# Nanobody mutations against a Micromonosporaceae GntR family transcriptional regulator

Target sequence: MPYEQAEYRRIADGITGQIRSGELKAHEKLPSTAELAEKHHVSLATVNRAFGLLHDRGLVYGKQGKGVFVAEVE

Starting nanobody (both chains numbered sequentially): QVQLVETGGGLVQAGGSLRLSCAASGNISSIKIMGWFRQAPGKQRELVAAITSGGSTDYADSVKGRFTISRDNTKGSVYLQMNSLKPEDTAVYYCAAADNDDYFYGFEYWGRGTQVTVSS

The two are predicted to dock like this:
Amino acid sequence: MPYEQAEYRRIADGITGQIRSGELKAHEKLPSTAELAEKHHVSLATVNRAFGLLHDRGLVYGKQGKGVFVAEVE
Amino acid sequence: QVQLVETGGGLVQAGGSLRLSCAASGNISSIKIMGWFRQAPGKQRELVAAITSGGSTDYADSVKGRFTISRDNTKGSVYLQMNSLKPEDTAVYYCAAADNDDYFYGFEYWGRGTQVTVSS
Repeated sequence: MPYEQAEYRRIADGITGQIRSGELKAHEKLPSTAELAEKHHVSLATVNRAFGLLHDRGLVYGKQGKGVFVAEVE
Repeated sequence: QVQLVETGGGLVQAGGSLRLSCAASGNISSIKIMGWFRQAPGKQRELVAAITSGGSTDYADSVKGRFTISRDNTKGSVYLQMNSLKPEDTAVYYCAAADNDDYFYGFEYWGRGTQVTVSS
């Protein structure tokens, strides 16, 4: 759906801003996929895609089944 | 540790239905998400459906309207009702689970898989 494609970018951009402002600190665990999906009224897949964009930006890291965490950035 | 065991796979005619079951055992109280993946020969494993402990669901576009995931939190079981099956649904179906519903980096626990074959 076109609106869900736009929503993943908005979610990722919002989190990017929180990381760059220092609101979310390095190694802090991000809100869960379910929490973000409920907050933004989107699917789990849309949130998962937003995490992919954050990963591609180098802003997050994670471990299988353990969550998504803010990366250390320069 | 968590063990996952799938049942209900088999051979079915196109247009038919199957119901897959996955039983979880071990430290199941920590599981936040369960799901079904499938892998056809020569293809990458793909998410089919997922359900959180809170009941939120998601589906691959190719199965929306045909497949329904459900969960029995008291038994630690997840189910996949597959209706209007197509030959393209032929694959090994895997149950998966994780202690966290952030699954971008993958699921932690996996079953051995069950074969679903849809003949035309």

Nothing here was measured; all structures and binding effects are computational predictions.

## Ile33 to Val, Thr52 to Asp, Asp58 to Leu, Phe104 to Arg

The starting nanobody was the first template. Its Ile33 made no steady contact, Thr52 and Asp58 met target Leu44, and Phe104 lay against target Asn48, Phe51, Gly52 and His55. With these mutations installed, it was predicted to be a far inferior binder. No reliable complex emerged, and no single change could be blamed.

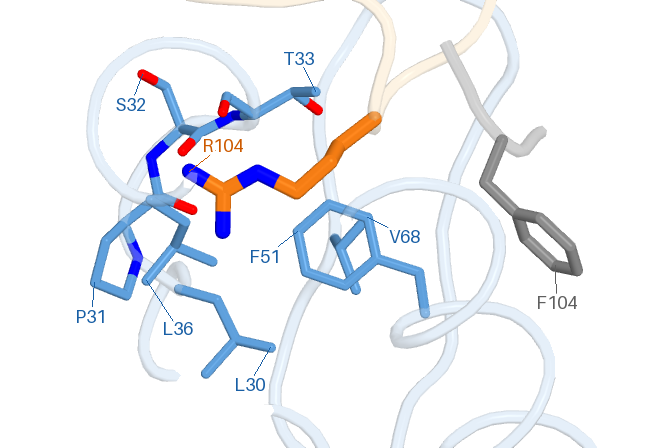
Phe104 to Arg, overlaid on the template's pose near target Thr33 and Phe51, with the old side chain gray, the new orange and the target blue. Throughout, dashed lines are the polar contacts of just the one model drawn; the text counts only contacts that most of the models share.

## Phe104 to Ser

Besides packing against the target helix, binder Phe104 hydrogen-bonded through its backbone to target Asn48. The variant bearing Ser greatly underperformed the template in prediction. Its placement became uncertain, probably because serine is too small to cover the ring's surface.

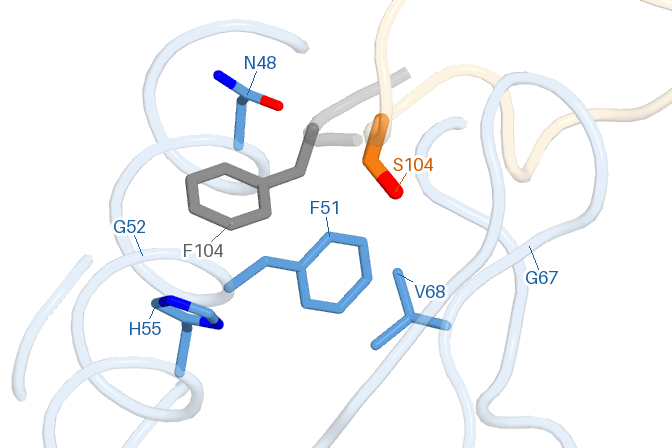
Phe104 to Ser, overlaid near target Phe51 and His55.

## Asp101 to Ser, Tyr103 to Val, Phe104 to Leu, Tyr105 to Asn

In the binder's CDR3 loop, Asp101 hydrogen-bonded to target Ser32 and Thr33, Tyr103 touched target Asn48, and Phe104 and Tyr105 both met target His55. Introduced together, the mutations severely compromised predicted affinity. The model lost its defined fit, plausibly from stripping out so much aromatic surface.

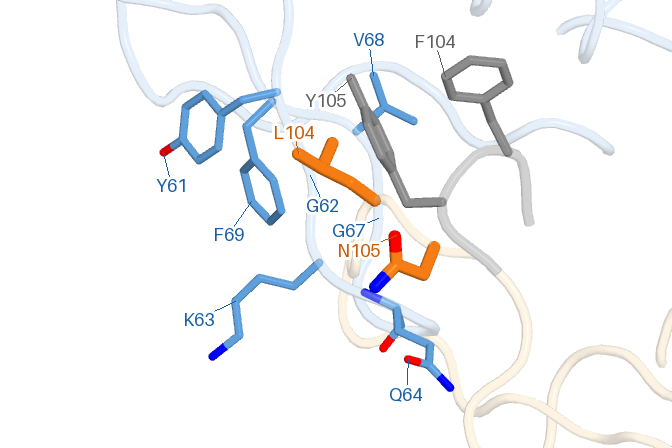
Tyr105 to Asn and Phe104 to Leu, overlaid near target Tyr61 and Val68.

## Thr52 to Met, Asn100 to His, Tyr105 to His, Phe107 to Asn

Binder Thr52 touched target Leu44 and Tyr105 touched target Tyr61, while the Asn100 and Phe107 backbones bonded to target Gly65 and Gln64, respectively. The computed verdict was strongly unfavorable. With no dependable arrangement to inspect, the cause remained open.

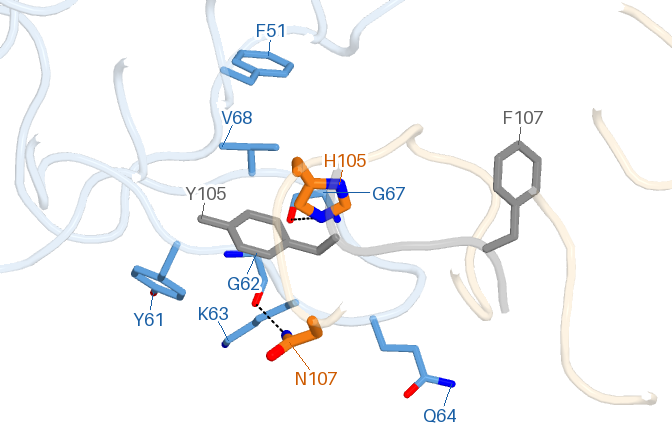
Tyr105 to His and Phe107 to Asn near target Tyr61 and Gln64.

## Asp99 to Asn, Asn100 to Tyr, Tyr103 to Gly, Glu108 to Gln

Binder Asp99 and Glu108 formed salt bridges with target Lys66, which Asn100 also touched, while Tyr103 met target Asn48. This variant was predicted to grip the target far worse. It found no clear position; neutralizing both acids beside the lysine may have contributed.

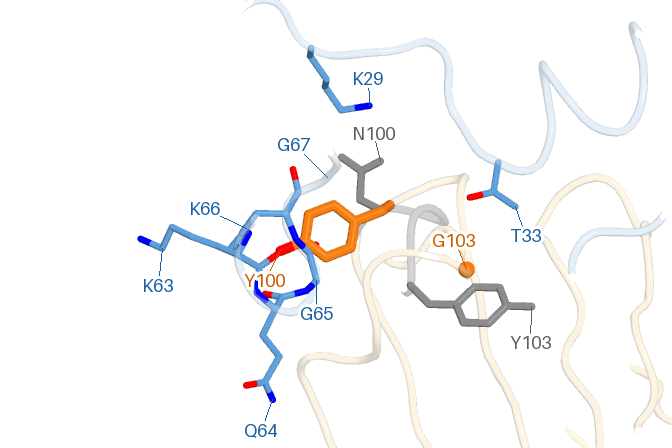
Asn100 to Tyr and Tyr103 to Gly, overlaid near target Gly65 and Lys66.

## Asp102 to Glu

Binder Asp102 formed a salt bridge with target Lys29, hydrogen-bonded to Thr33 and nestled against Ser32, Gly67 and Val68. With Glu installed, the modelled binder proved far inferior and could not be placed reliably. Since the charge was unchanged, the extra methylene probably did not fit.

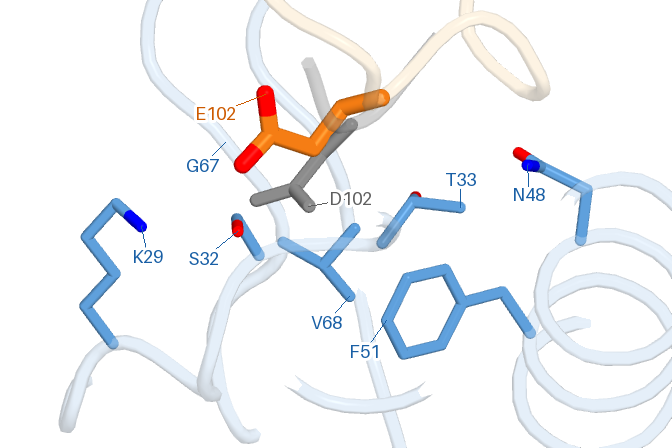
Asp102 to Glu near target Lys29 and Thr33.

## Thr52 to Trp, Asp58 to Met, Asp99 to Trp

In CDR2, binder Thr52 and Asp58 lay against target Leu44, while CDR3's Asp99 paired with target Lys66. The variant fell far short of the template in predicted binding. Its orientation was unresolved, perhaps because the bulky tryptophans crowded the interface.

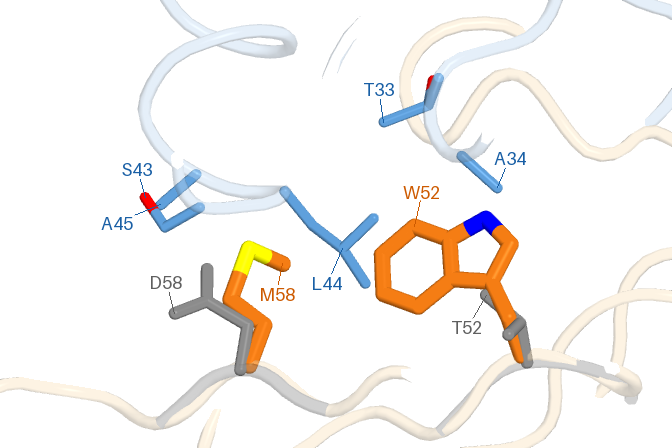
Asp58 to Met and Thr52 to Trp, overlaid near target Leu44 and Ala45.

## Asp102 to Asn

This mutation put an amide in place of the binder carboxylate that engaged target Lys29 and Thr33. Predicted affinity improved, and the variant became the template.

Asn102 gave up those polar bonds and rested against target Phe51 and Val68. Binder Asn100 gained contact with target Gly67, and binder Asp101 packed against target Thr33 but lost its bond to Ser32. A neutral group of the same length may have settled more easily beside nonpolar residues, though the contacts did not fully explain the gain.

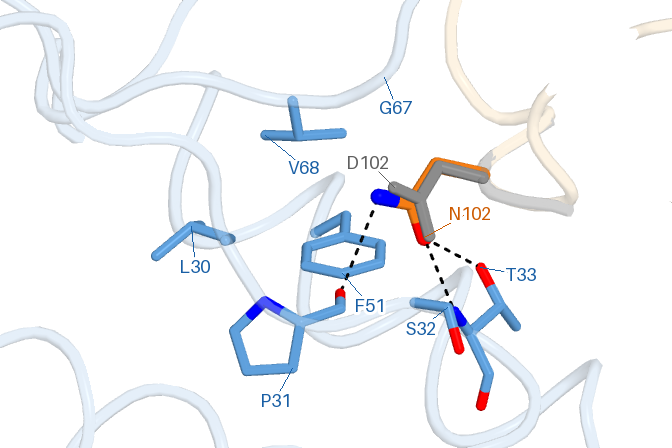
Asp102 to Asn near target Phe51 and Val68.

## Gly106 to His

Binder Gly106 shared a backbone hydrogen bond with target Gly65. For His, the predicted binding verdict was strongly unfavorable. No stable fit was identified, suggesting that this close approach of backbones left little room for a side chain.

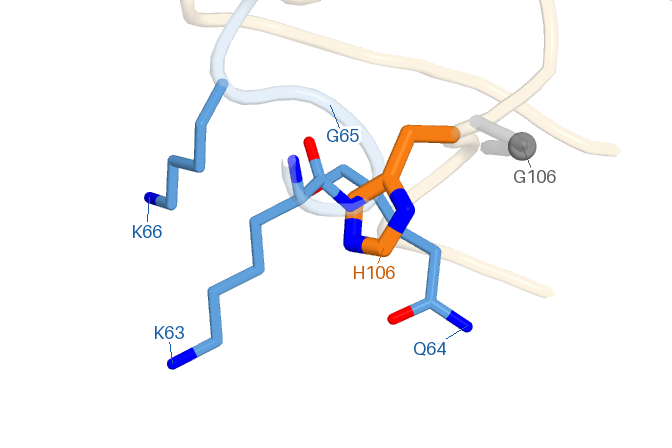
Gly106 to His, overlaid near target Gln64 and Gly65.

## Ser56 to Ile, Ala98 to Ser, Tyr105 to Gly, Gly106 to Glu

Binder Ser56 touched target Leu44, Ala98 grazed target Gly65, and Tyr105 and Gly106 lined the target loop around Lys63. The variant was expected to grip far worse. Its docking was uncertain; removing the ring or enlarging the glycine could each have sufficed.

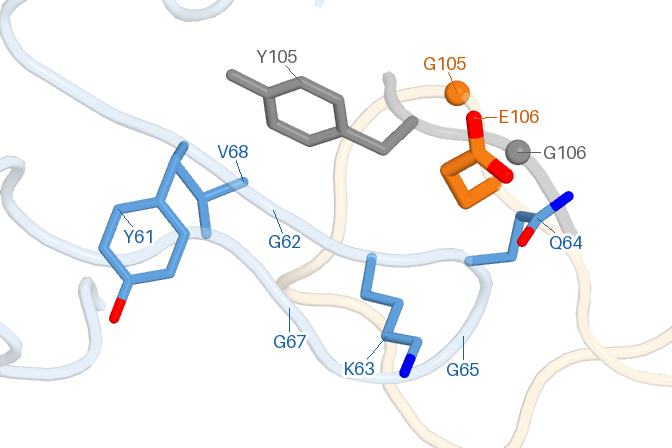
Tyr105 to Gly and Gly106 to Glu, overlaid near target Tyr61 and Gly65.

## Gly106 to Pro

Binder Gly106 met target Gly65 backbone to backbone. With Pro installed, the prediction was of a much inferior binder, lacking a definite position. Proline adds bulk, restricts the backbone and has no amide hydrogen, any of which could have spoiled the pairing.

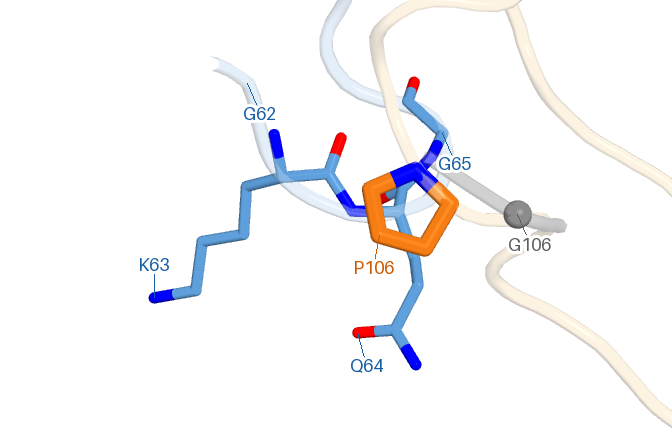
Gly106 to Pro, overlaid near target Gly65.

## Tyr105 to Gln

Binder Tyr105 hydrogen-bonded to target His55 and the Val60 backbone, and packed against His55, Tyr61, Gly62, Lys63 and Val68. The variant bearing Gln greatly underperformed the template in the calculations. No trustworthy complex resulted, suggesting that a flexible polar chain could not replace the ring.

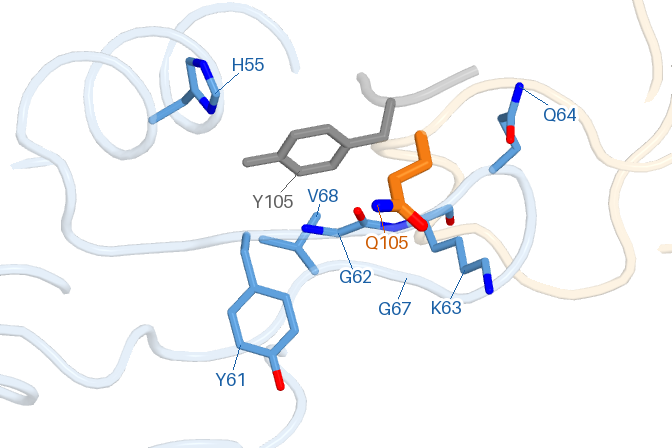
Tyr105 to Gln, overlaid near target His55 and Tyr61.

## Asp58 to Met, Asp99 to Asn, Asp101 to Ser, Asn102 to Met

Binder Asp58 touched target Leu44 and Ala45, Asp99 now only brushed target Gly65, Asp101 bonded to target Thr33 and Ala34, and Asn102 met target Phe51. These mutations sharply compromised computed affinity. The interface became ill defined, possibly because Met102, like glutamate, was too long.

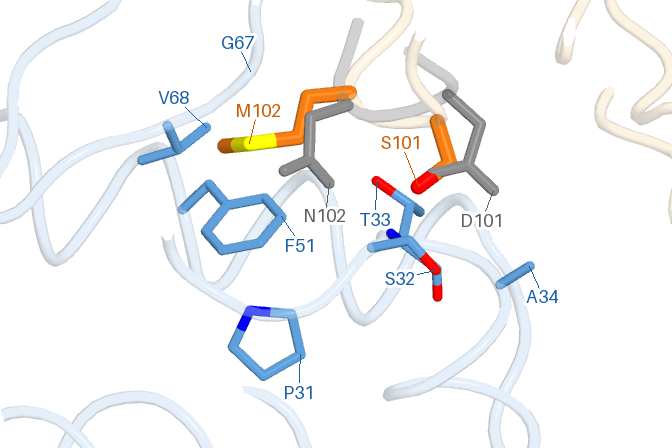
Asn102 to Met and Asp101 to Ser, overlaid near target Thr33 and Phe51.

## Ser56 to Met, Asp58 to Thr, Asp99 to Asn, Phe104 to Tyr

Binder Ser56 and Asp58 touched target Leu44, Asp99 skimmed target Gly65, and Phe104 covered the target helix from Asn48 to His55. The predicted verdict was strongly favorable, and this variant became the template.

Met56 reached target Ala34 as well as Leu44, while Thr58 kept Leu44 but released Ala45. Asn99 stayed peripheral, and Tyr104 preserved the phenylalanine's contacts. Added nonpolar coverage around target Leu44 was a plausible reason, although no mutation was isolated.

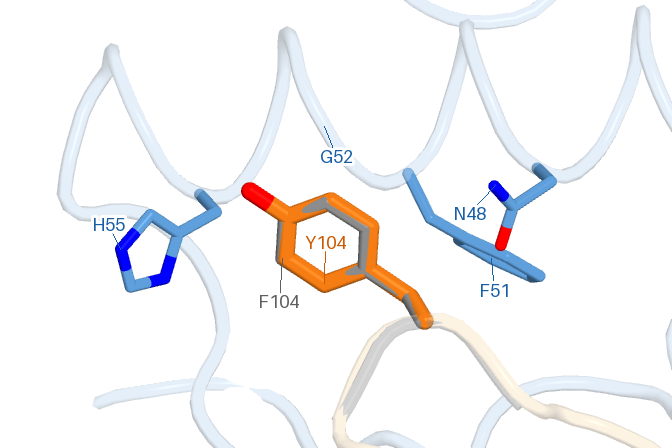
Phe104 to Tyr near target Asn48, Phe51 and His55.

## Asn100 to Asp, Asp101 to Phe, Glu108 to Gly

Binder Asn100 and Glu108 engaged target Lys66, while Asp101 bonded to the backbone of target Thr33 and Ala34. The modelled grip was far worse. No convincing fit remained, perhaps because Phe101 lacked a side-chain acceptor and Gly108 could form no salt bridge.

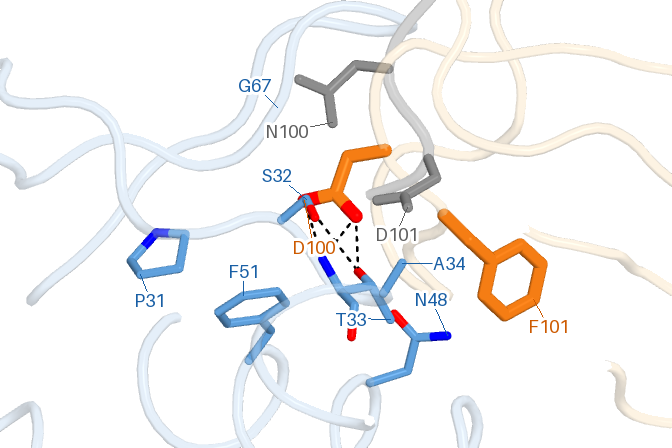
Asn100 to Asp and Asp101 to Phe near target Thr33 and Ala34.

## Tyr105 to Ser

Binder Tyr105 still spanned target His55, Tyr61 and Val68. With Ser installed, the binder was predicted to be far inferior, and its placement was doubtful. Serine retained a hydroxyl but presumably lacked the ring's reach and packing surface.

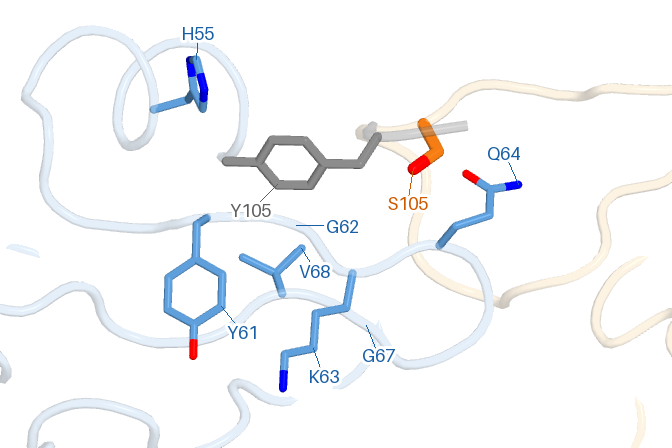
Tyr105 to Ser near target His55, Tyr61 and Val68.

## Asn99 to Ala, Tyr103 to Leu, Glu108 to Ala

Binder Asn99 lightly touched target Gly65, Tyr103 lay against target Asn48, and Glu108 paired with target Lys66. The variant was computed to underperform the template badly. It had no settled orientation; losing the ring, the salt bridge or both may have been responsible.

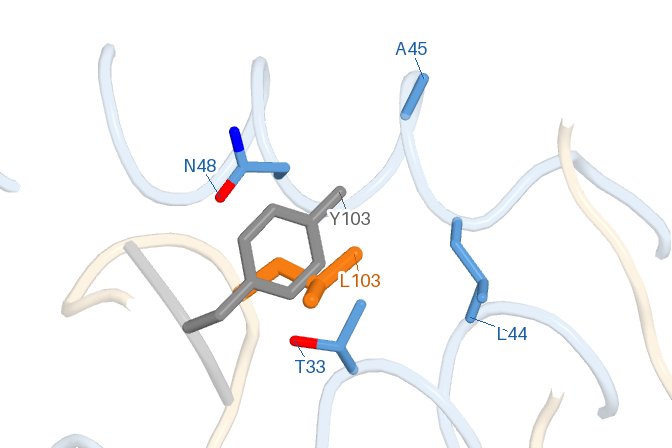
Tyr103 to Leu near target Asn48.

## Asn100 to Ser, Asn102 to Asp, Phe107 to Leu

Binder Asn100 bonded to target Gly65 and touched Lys66 and Gly67, Asn102 met target Phe51 and Val68, and Phe107 grazed target Gln64 and Gly65. Together, the mutations improved predicted affinity and were carried forward.

Asp102 restored the bonds to target Lys29 and Thr33, Ser100 kept only target Lys66, and Leu107 remained marginal. Binder Ala98 now packed against target Gly65, while binder Asp101 regained its bond to target Ser32 but loosened its contact with Thr33. Because asparagine had earlier beaten aspartate at 102, either the preference depended on neighboring residues or the other mutations supplied the gain.

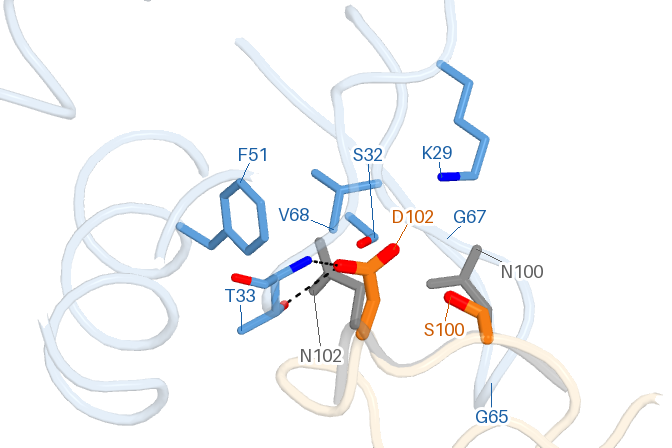
Asn102 to Asp and Asn100 to Ser near target Lys29, Thr33 and Gly65.

## Met56 to Phe, Asp101 to Trp, Tyr104 to Glu, Leu107 to Thr

Binder Met56 and Asp101 both touched target Ala34, Tyr104 covered target Phe51, and Leu107 brushed target Gln64. The computed verdict was strongly unfavorable. The complex was unresolved, plausibly because a short acid became bulky and a packing ring became charged.

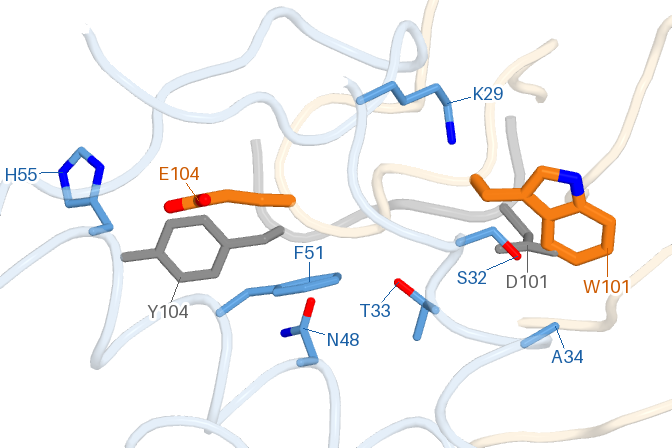
Asp101 to Trp and Tyr104 to Glu, overlaid near target Ala34 and Phe51.

## The resulting design and the target's preferences

The best design carried Met56, Thr58, Asn99, Ser100, Tyr104 and Leu107, with Asp102 restored. It was predicted to bind far better than the starting nanobody, through a confidently modelled interface.

Final sequence: QVQLVETGGGLVQAGGSLRLSCAASGNISSIKIMGWFRQAPGKQRELVAAITSGGMTTYADSVKGRFTISRDNTKGSVYLQMNSLKPEDTAVYYCAAANSDDYYYGLEYWGRGTQVTVSS

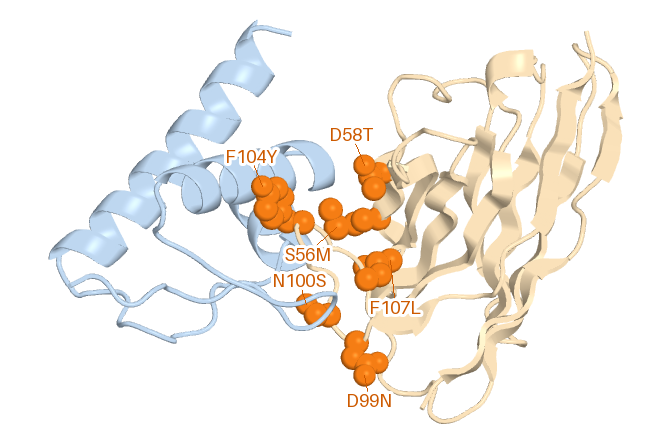
The final complex, with the target pale blue, the binder pale orange and side chains that differ from the start as orange spheres.

The predictions favored an interface carried by CDR3: Phe or Tyr at binder position 104 against the target's Phe51 helix, Tyr105 between target His55 and Tyr61, and Gly106 against target Gly65. Position 102 suited short Asp or Asn. Binder Asp101, Tyr103 and Glu108 also appeared worth keeping, for target Thr33, Asn48 and Lys66 respectively, though none was tested alone. At the edge, Met56 and Thr58 beside target Leu44 accompanied the large predicted gain.

The clearest changes to avoid were replacing the rings at 104 or 105 with small or flexible polar groups, lengthening residue 102, and giving up the glycine at 106.